Designing a minibinder against a Geomicrobium DNA helicase

The target is a DNA helicase sequence from Geomicrobium sp. JCM 19037: MNFAKELLPNESNVIPFQREGTLPTVRQFQDRYTYEDALKQEVVAWEGRGKLAILTKTMDEAQQLLHDLPDGVQLIQEHTDSFRENVLIAPAYLAKGIEFDRVIIAEVTDENYHTARDRHMLYTSATRAMHQLEVFVIGELPNFIEHVPSDRFQLIAD

The starting binder, and first lead, is: SEEIREEYEVALQAYNGVLFMYDSFRAYVRENGLSPEAREILREMREQLREYRRRLREIARRQ

Predicted complex (target, then binder):
């Protein structure tokens, strides 16, 4: 078995001094209802301290979520040329080159982000967050999160 | 100073997000093998991690 460790240098032995509240969070929800309610509450609670982005894998996912969200959320489409709201929802491919104060990566399941391309999209989404990254997981933690060292994130199970 | 501490925390939050995703992608590679595509992605992630660490060290030196 070829072990890829030689091609994967251990970057984790060069970790800066950590401070409380600087880790990304992973929120784990029992079911879709609890997840949708939490997402709605995050939109309502966002008081305009910059831009909150809710990022999905596909436009269809973004449009479906938008239907269940309160007023004050703007869908980013390919023709969008200005931001009219402080809460934005978009598929990740349209967020390229944009920086947000806070990013919620939505709809995370092992099935949804299954391929290398999908996993690279998760990475790209994380680079859009200037101050806070959150990952909303529905159901069981995917292996690609569960196998991350536990000191790299804060797990919140609802 | 308080301003330097806040600047460090902001940079650290960004670094921690990228580090989390790098470790997540490493877990993917362990399960699925190292393709040419995955190798390129990892190279980009490592370059970014080094850049974030350089920035953090630079901020820390001004203390």
């Amino acid at each position: 078995m070829n072990f890829a460790k030689e091609l994967l240098p251990n970057e984790s032995n060069v970790i800066p001094f950590q401070r409380e509240g600087t880790l990304p969070t992973v929120r784990q929800f029992q079911d879709r209802y609890t997840y949708e309610d939490a997402l709605k509450q995050e939109v309502v609670a966002w008081e305009g301290r910059g831009k909150l982005a809710i990022l999905t894998k596909t436009m269809d996912e973004a449009q479906q979520l938008l239907h269940d969200l309160p007023d004050g959320v703007q869908l980013i489409q390919e023709h969008t040329d200005s931001f009219r709201e402080n809460v934005l929802i978009a598929p990740a491919y349209l967020a390229k080159g944009i920086e947000f104060d806070r990013v919620i990566i939505a709809e995370v399941t092992d099935e949804n982000y299954h391929t290398a391309r999908d996993r690279h999209m998760l990475y790209t989404s994380a680079t859009r967050a200037m101050h806070q990254l959150e990952v909303f997981v529905i159901g069981e933690l995917p292996n690609f999160i569960e196998h991350v060292p536990s000191d790299r994130f804060q797990l919140i199970a609802d | 100073s308080e301003e330097i501490r806040e600047e460090y925390e902001v940079a650290l939050q960004a670094y921690n997000g990228v580090l989390f995703m790098y470790d997540s992608f490493r877990a993917y590679v362990r399960e699925n093998g190292l393709s040419p595509e995955a190798r390129e992605i990892l190279r980009e992630m490592r370059e970014q991690l080094r850049e974030y660490r350089r920035r953090l060290r630079e901020i820390a030196r001004r203390q």

All structures and binding effects described here are computed predictions, not experimental measurements.

1. Q: In binder helix 1, L19 lies against target R152, while S24 and Y28 hydrogen-bond to the target backbone at F144 and A116. Can you tell whether L19E+S24H+Y28Q improves or worsens binding? A: It greatly worsens predicted binding. E19 forms salt bridges with target R19 and R152, H24 adds a hydrogen bond to target Y123, and Q28 bonds to target R119. The binder shifts, suggesting that these polar contacts come at the expense of overall fit.

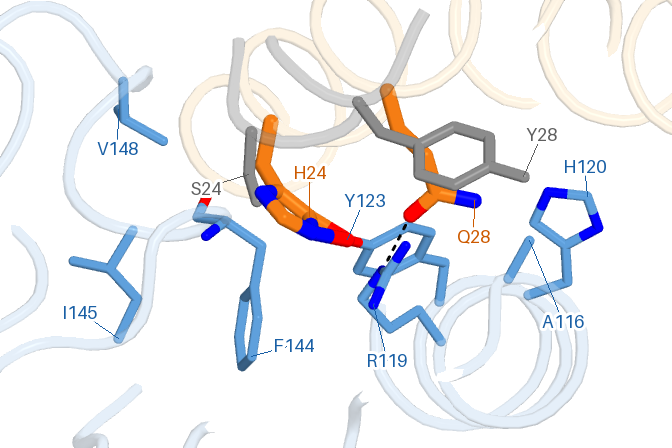
Binder Y28Q and S24H near target A116, R119, Y123 and F144, with old side chains gray, new ones orange and target residues blue. These views use one predicted model apiece and draw its polar contacts as dashes; some don't hold up in repeat predictions, and the text doesn't count them.

2. Q: Binder S24 hydrogen-bonds to the backbone of target F144. What happens with S24G alone? A: Predicted binding deteriorates. Glycine only grazes target F144 and V148, and losing the hydroxyl may be costly while the rest of the binder stays unchanged.

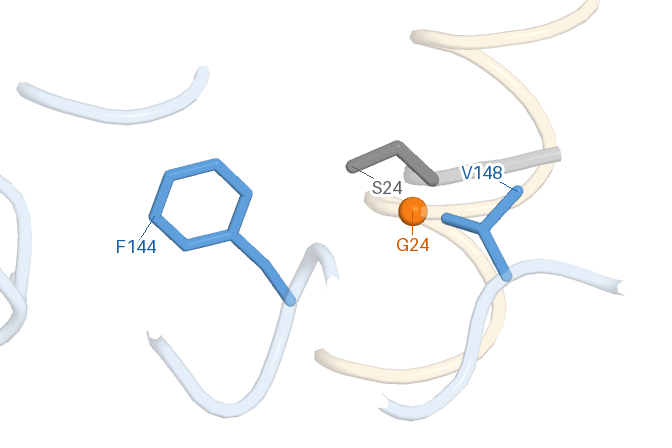
Binder S24G beside target F144 and V148.

3. Q: N16, in binder helix 1, hydrogen-bonds to target Q18 and T22, including the T22 backbone. Is N16Q deleterious? A: Yes, it is predicted to be. Glutamine keeps a bond to T22 but loses those to Q18 and the backbone, probably because its amide reaches too far.

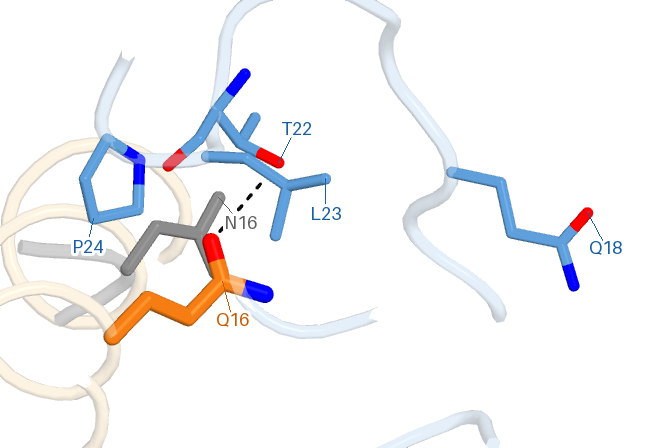
Binder N16Q among target Q18, T22, L23 and P24.

4. Q: Binder F25 in helix 1 rests on target R119, and binder I41 in helix 2 on target H120. Does F25E+I41F represent an improvement? A: No; modelled binding is about the same, and the current lead stays. E25 makes a salt bridge with R119 and a hydrogen bond with H120, while F41 meets target H120 and Y123. The substitutions could be individually neutral or could cancel out.

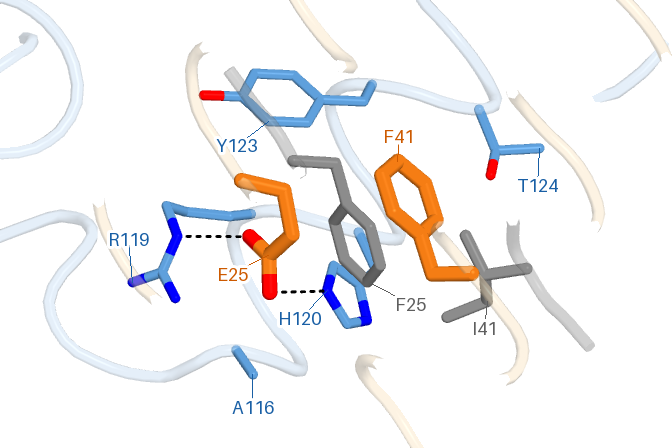
Binder F25E and I41F near target R119, H120 and Y123.

5. Q: In binder helix 1, Q13 contacts target T22 and H131, and R30 brushes target H147. What does Q13K+R30F do to binding? A: Nothing notable is predicted, so neither substitution is kept. K13 retains the T22 contact and F30 finds no stable partner, suggesting that the lost contacts contribute little.

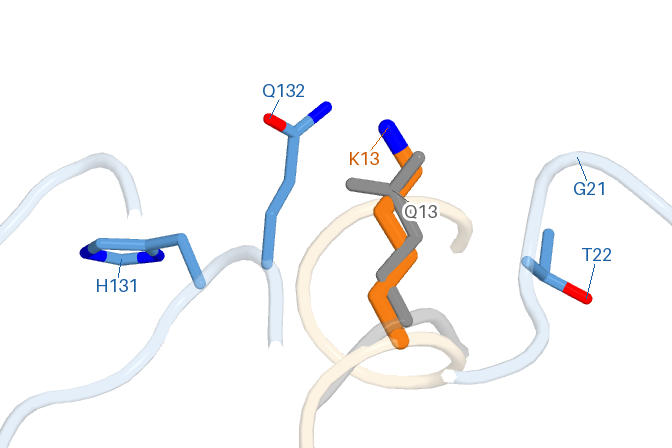
Binder Q13K near target T22 and H131.

6. Q: F20, in binder helix 1, nestles among target P24, V26, I145, V148 and F153. Binder R30 skims target H147, and R53 in helix 2 forms a salt bridge with target E11. Would binding be better or worse after F20T+R30S+R53W? A: Far worse, by prediction, and the candidate cannot be placed reliably on the target. Small, polar threonine may leave the hydrophobic pocket unfilled, though the other substitutions could contribute.

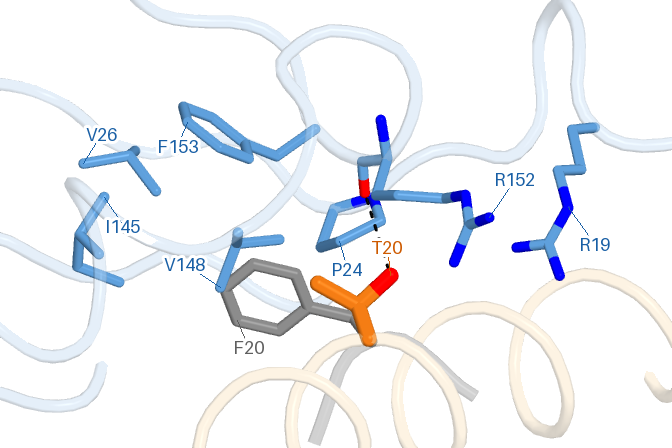
Binder F20T with target P24, V26, I145, V148 and F153.

7. Q: Along binder helix 1, Y15 hydrogen-bonds to the backbone of target V14, N16 to target Q18 and T22, and E31 to target N143. Can you tell whether Y15Q+N16M+E31D improves or worsens binding? A: It worsens computed binding. Q15 touches target P16, M16 lies against target R19, L23 and P24, and D31 has no lasting contact. The hydrogen bonds from all these positions vanish, which plausibly explains the decline.

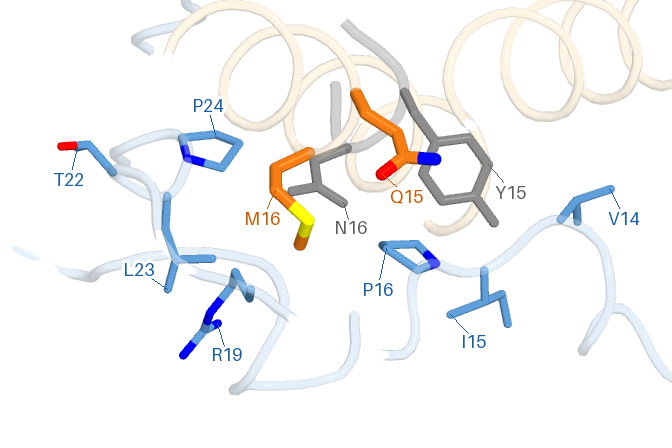
Binder N16M and Y15Q near target V14, P16, T22 and L23.

8. Q: Binder F20 occupies the pocket lined by target P24, V26, I145, V148 and F153. What happens when the binder carries F20Q alone? A: Predicted binding deteriorates sharply, and no dependable bound arrangement emerges. A polar amide is probably a poor replacement for an aromatic ring among these nonpolar side chains.

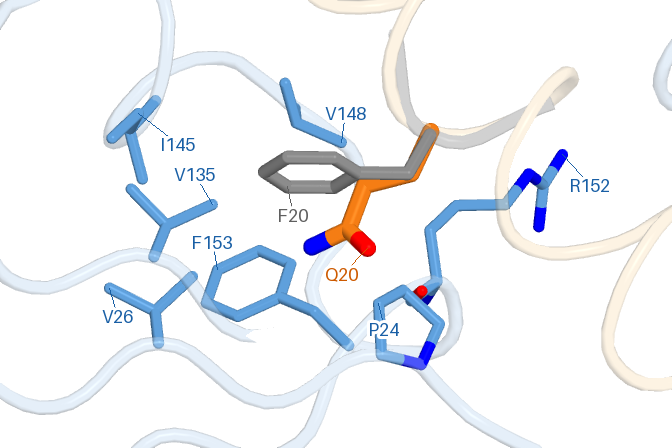
Binder F20Q laid onto the earlier design's pose, amid target P24, V26, I145, V148 and F153.

9. Q: E9, early in binder helix 1, forms a salt bridge with target R19. Is E9V deleterious? A: No, it is predicted to be neutral, and the current lead stands. Valine gives up the bridge and only brushes target T22. That charge pair apparently adds little, as is common when water competes for both partners.

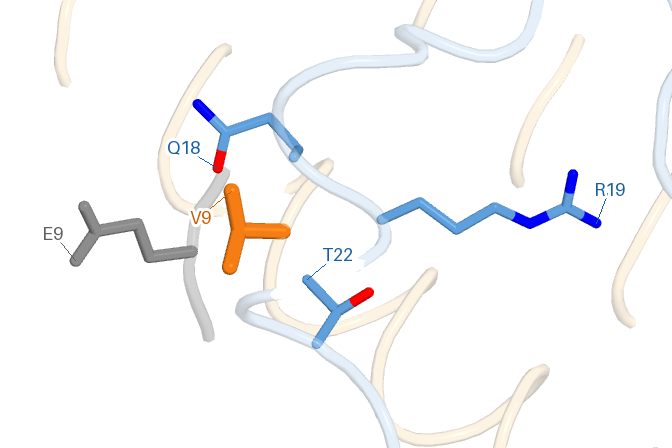
Binder E9V near target Q18, R19 and T22.

10. Q: Binder S24 bonds to the backbone of target F144, nearby A27 grazes target F144 and H147, and I41 contacts target H120. Does S24G+A27G+I41F represent an improvement? A: Yes, a predicted improvement, and it becomes the current lead. The glycines make only light contact, F41 rests on target A116 and H120, and binder E31 gains contact with H147. Since S24G alone is unfavorable, context seems to matter: trimming helix 1 may help the larger ring settle, but no substitution can take sole credit.

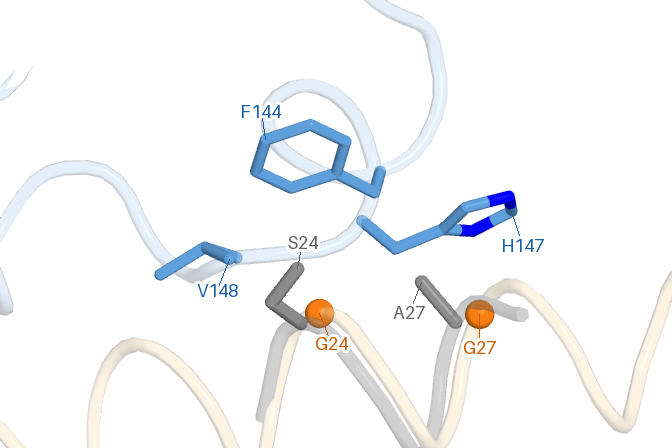
Binder S24G and A27G facing target F144, H147 and V148.

11. Q: In binder helix 1, V10 lightly touches target M130 and H131, and L19 leans on target R152. What does V10R+L19M do to binding? A: It strengthens predicted binding, making this candidate the current lead. R10 lies against H131, while M19 scarcely meets R152. Arginine's longer reach may supply the gain, although its effect is not separated from methionine's.

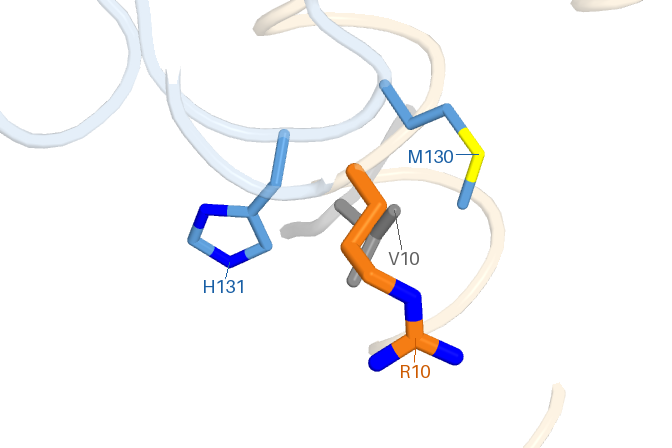
Binder V10R beside target M130 and H131.

12. Q: M45, in binder helix 2, contacts target H120 and Y123, and its backbone hydrogen-bonds to Y123. Binder R30 grazes target H147, and the binder's terminal Q63 has no stable partner. Would binding be better or worse after R30W+M45L+Q63Y? A: Much worse, according to the prediction. W30 and Y63 add no contacts, L45 meets target T127 instead, and binder V18 loses touch with Y123. Branched leucine may fit around that tyrosine less well than flexible methionine.

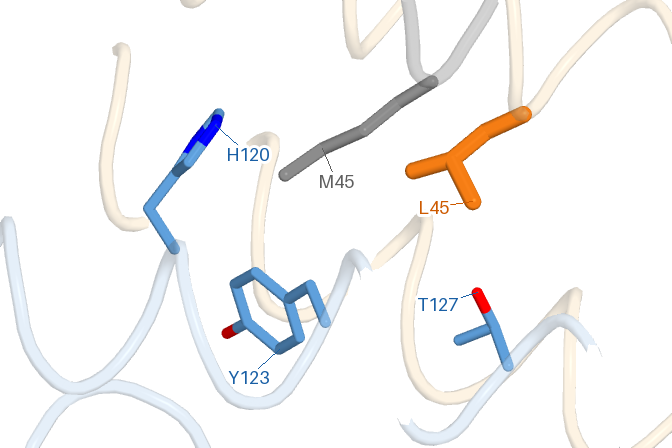
Binder M45L near target H120, Y123 and T127.

13. Q: V18, in binder helix 1, sits against Y123, A126 and T127 on a target helix. Can you tell whether V18F improves or worsens binding? A: It severely worsens modelled binding. F18 keeps only T127, the binder moves, and the salt bridge from binder E37 to target R117 breaks. The ring is probably too bulky for this space.

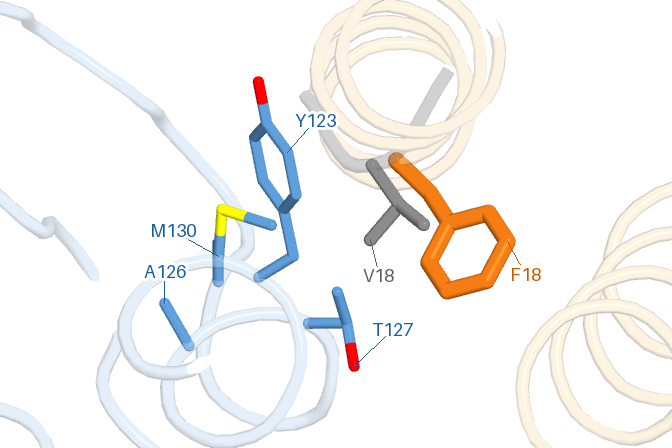
Binder V18F facing target Y123, A126 and T127.

14. Q: Q48, in binder helix 2, touches and hydrogen-bonds to target Y123. What happens with Q48N? A: Predicted binding improves, and this candidate becomes the current lead. Asparagine makes the same interactions, so the contacts do not explain the gain. Perhaps the shorter side chain gives up less freedom on binding.

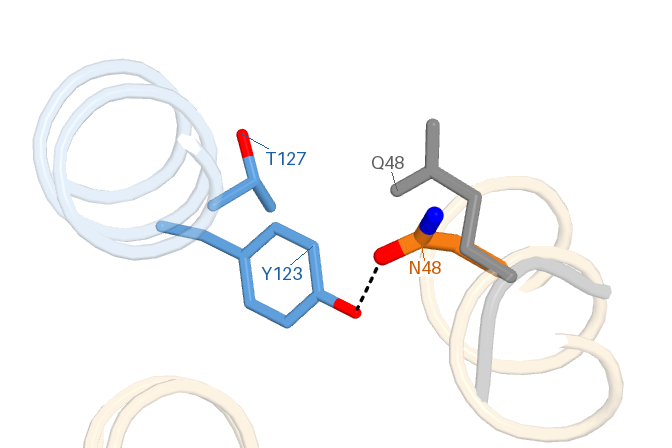
Binder Q48N beside target Y123 and T127.

15. Q: Binder V18 contacts target Y123, A126 and T127, while L34, in the loop between the binder's helices, has no steady partner in the current lead. Is V18A+L34E deleterious? A: Yes, strongly so in the prediction. A18 retains only Y123, E34 stays unengaged, and the binder shifts. Alanine may underfill the site, but the loop substitution could also be responsible.

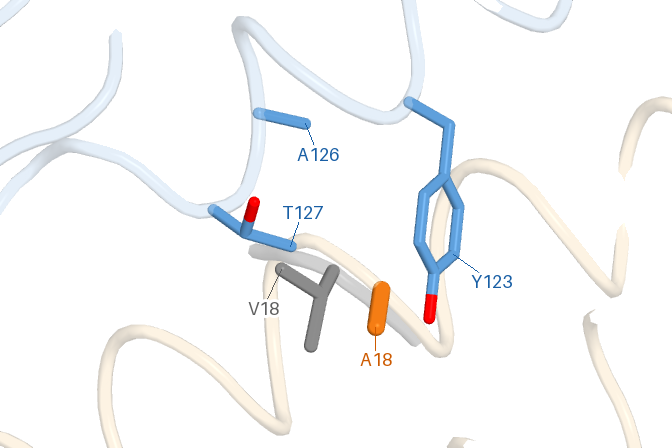
Binder V18A facing target Y123, A126 and T127.

16. Q: Neither L34 in the binder's loop nor R57 in its second helix consistently touches the target. Does L34E+R57E represent an improvement? A: No, a large predicted regression. Neither glutamate engages the target, yet the binder moves, and its Y28 and F41 lose interactions with target A116. Direct contacts at the substituted sites offer no explanation; added negative charge or a disturbed loop might.

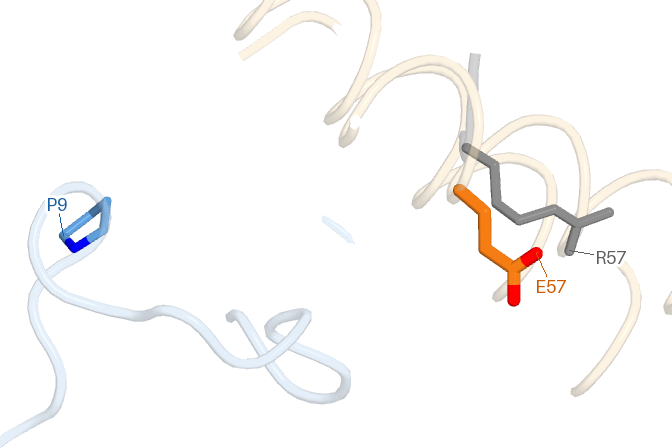
Binder R57E with target P9.

17. Q: M21, in binder helix 1, rests on target L122 and Y123, while binder A11 (helix 1) and R43 (helix 2) lack stable target contacts. What does A11V+M21F+R43E do to binding? A: It weakens predicted binding. V11 and E43 remain unengaged, and F21 additionally reaches target I105, A126 and F144. However, binder V18 and Y22 lose contacts on the target helix, so the ring may gain room at its neighbors' expense.

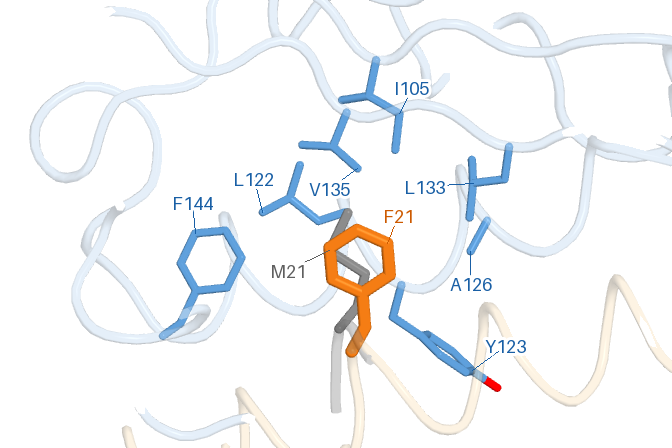
Binder M21F among target I105, L122, Y123, A126 and F144.

The best design overall is candidate 14, which carries V10R+L19M+S24G+A27G+I41F+Q48N and is predicted to bind far better than the start: SEEIREEYERALQAYNGVMFMYDGFRGYVRENGLSPEAREFLREMRENLREYRRRLREIARRQ

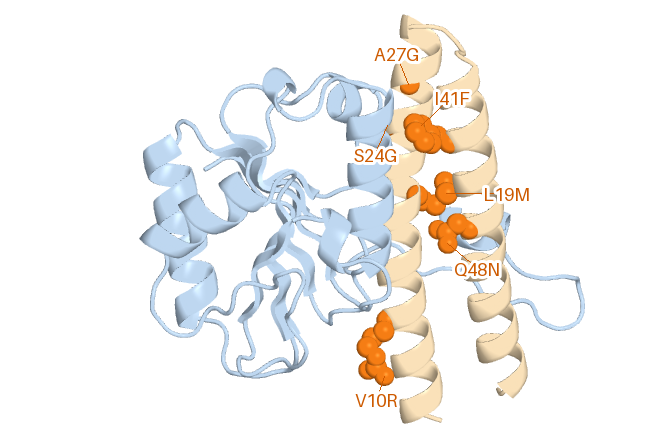
The final complex, with the target pale blue, the binder pale orange and side chains that differ from the start as orange spheres.

The predictions favor a binder that anchors an aromatic F20 among target P24, V26, I145, V148 and F153, with a short amide at binder N16 bonding to target T22. Around target Y123, they favor closely matched sizes: a compact V18, flexible M21 and M45, and asparagine over glutamine at binder position 48. The binder's G24, G27 and F41 are favored as a group, with the ring against target A116, R117 and H120. So is the pair R10 and M19, with the arginine against target H131.

The predictions argue against a polar residue at binder position 20, a bulky ring at 18, a longer side chain at 16, and S24G on its own. Alanine at 18, phenylalanine at 21, leucine at 45 and glutamate at 34 are also suspect, though seen only in combinations. Preserving the fit in the hydrophobic pocket and along the target's Y123 helix appears to matter more than adding salt bridges.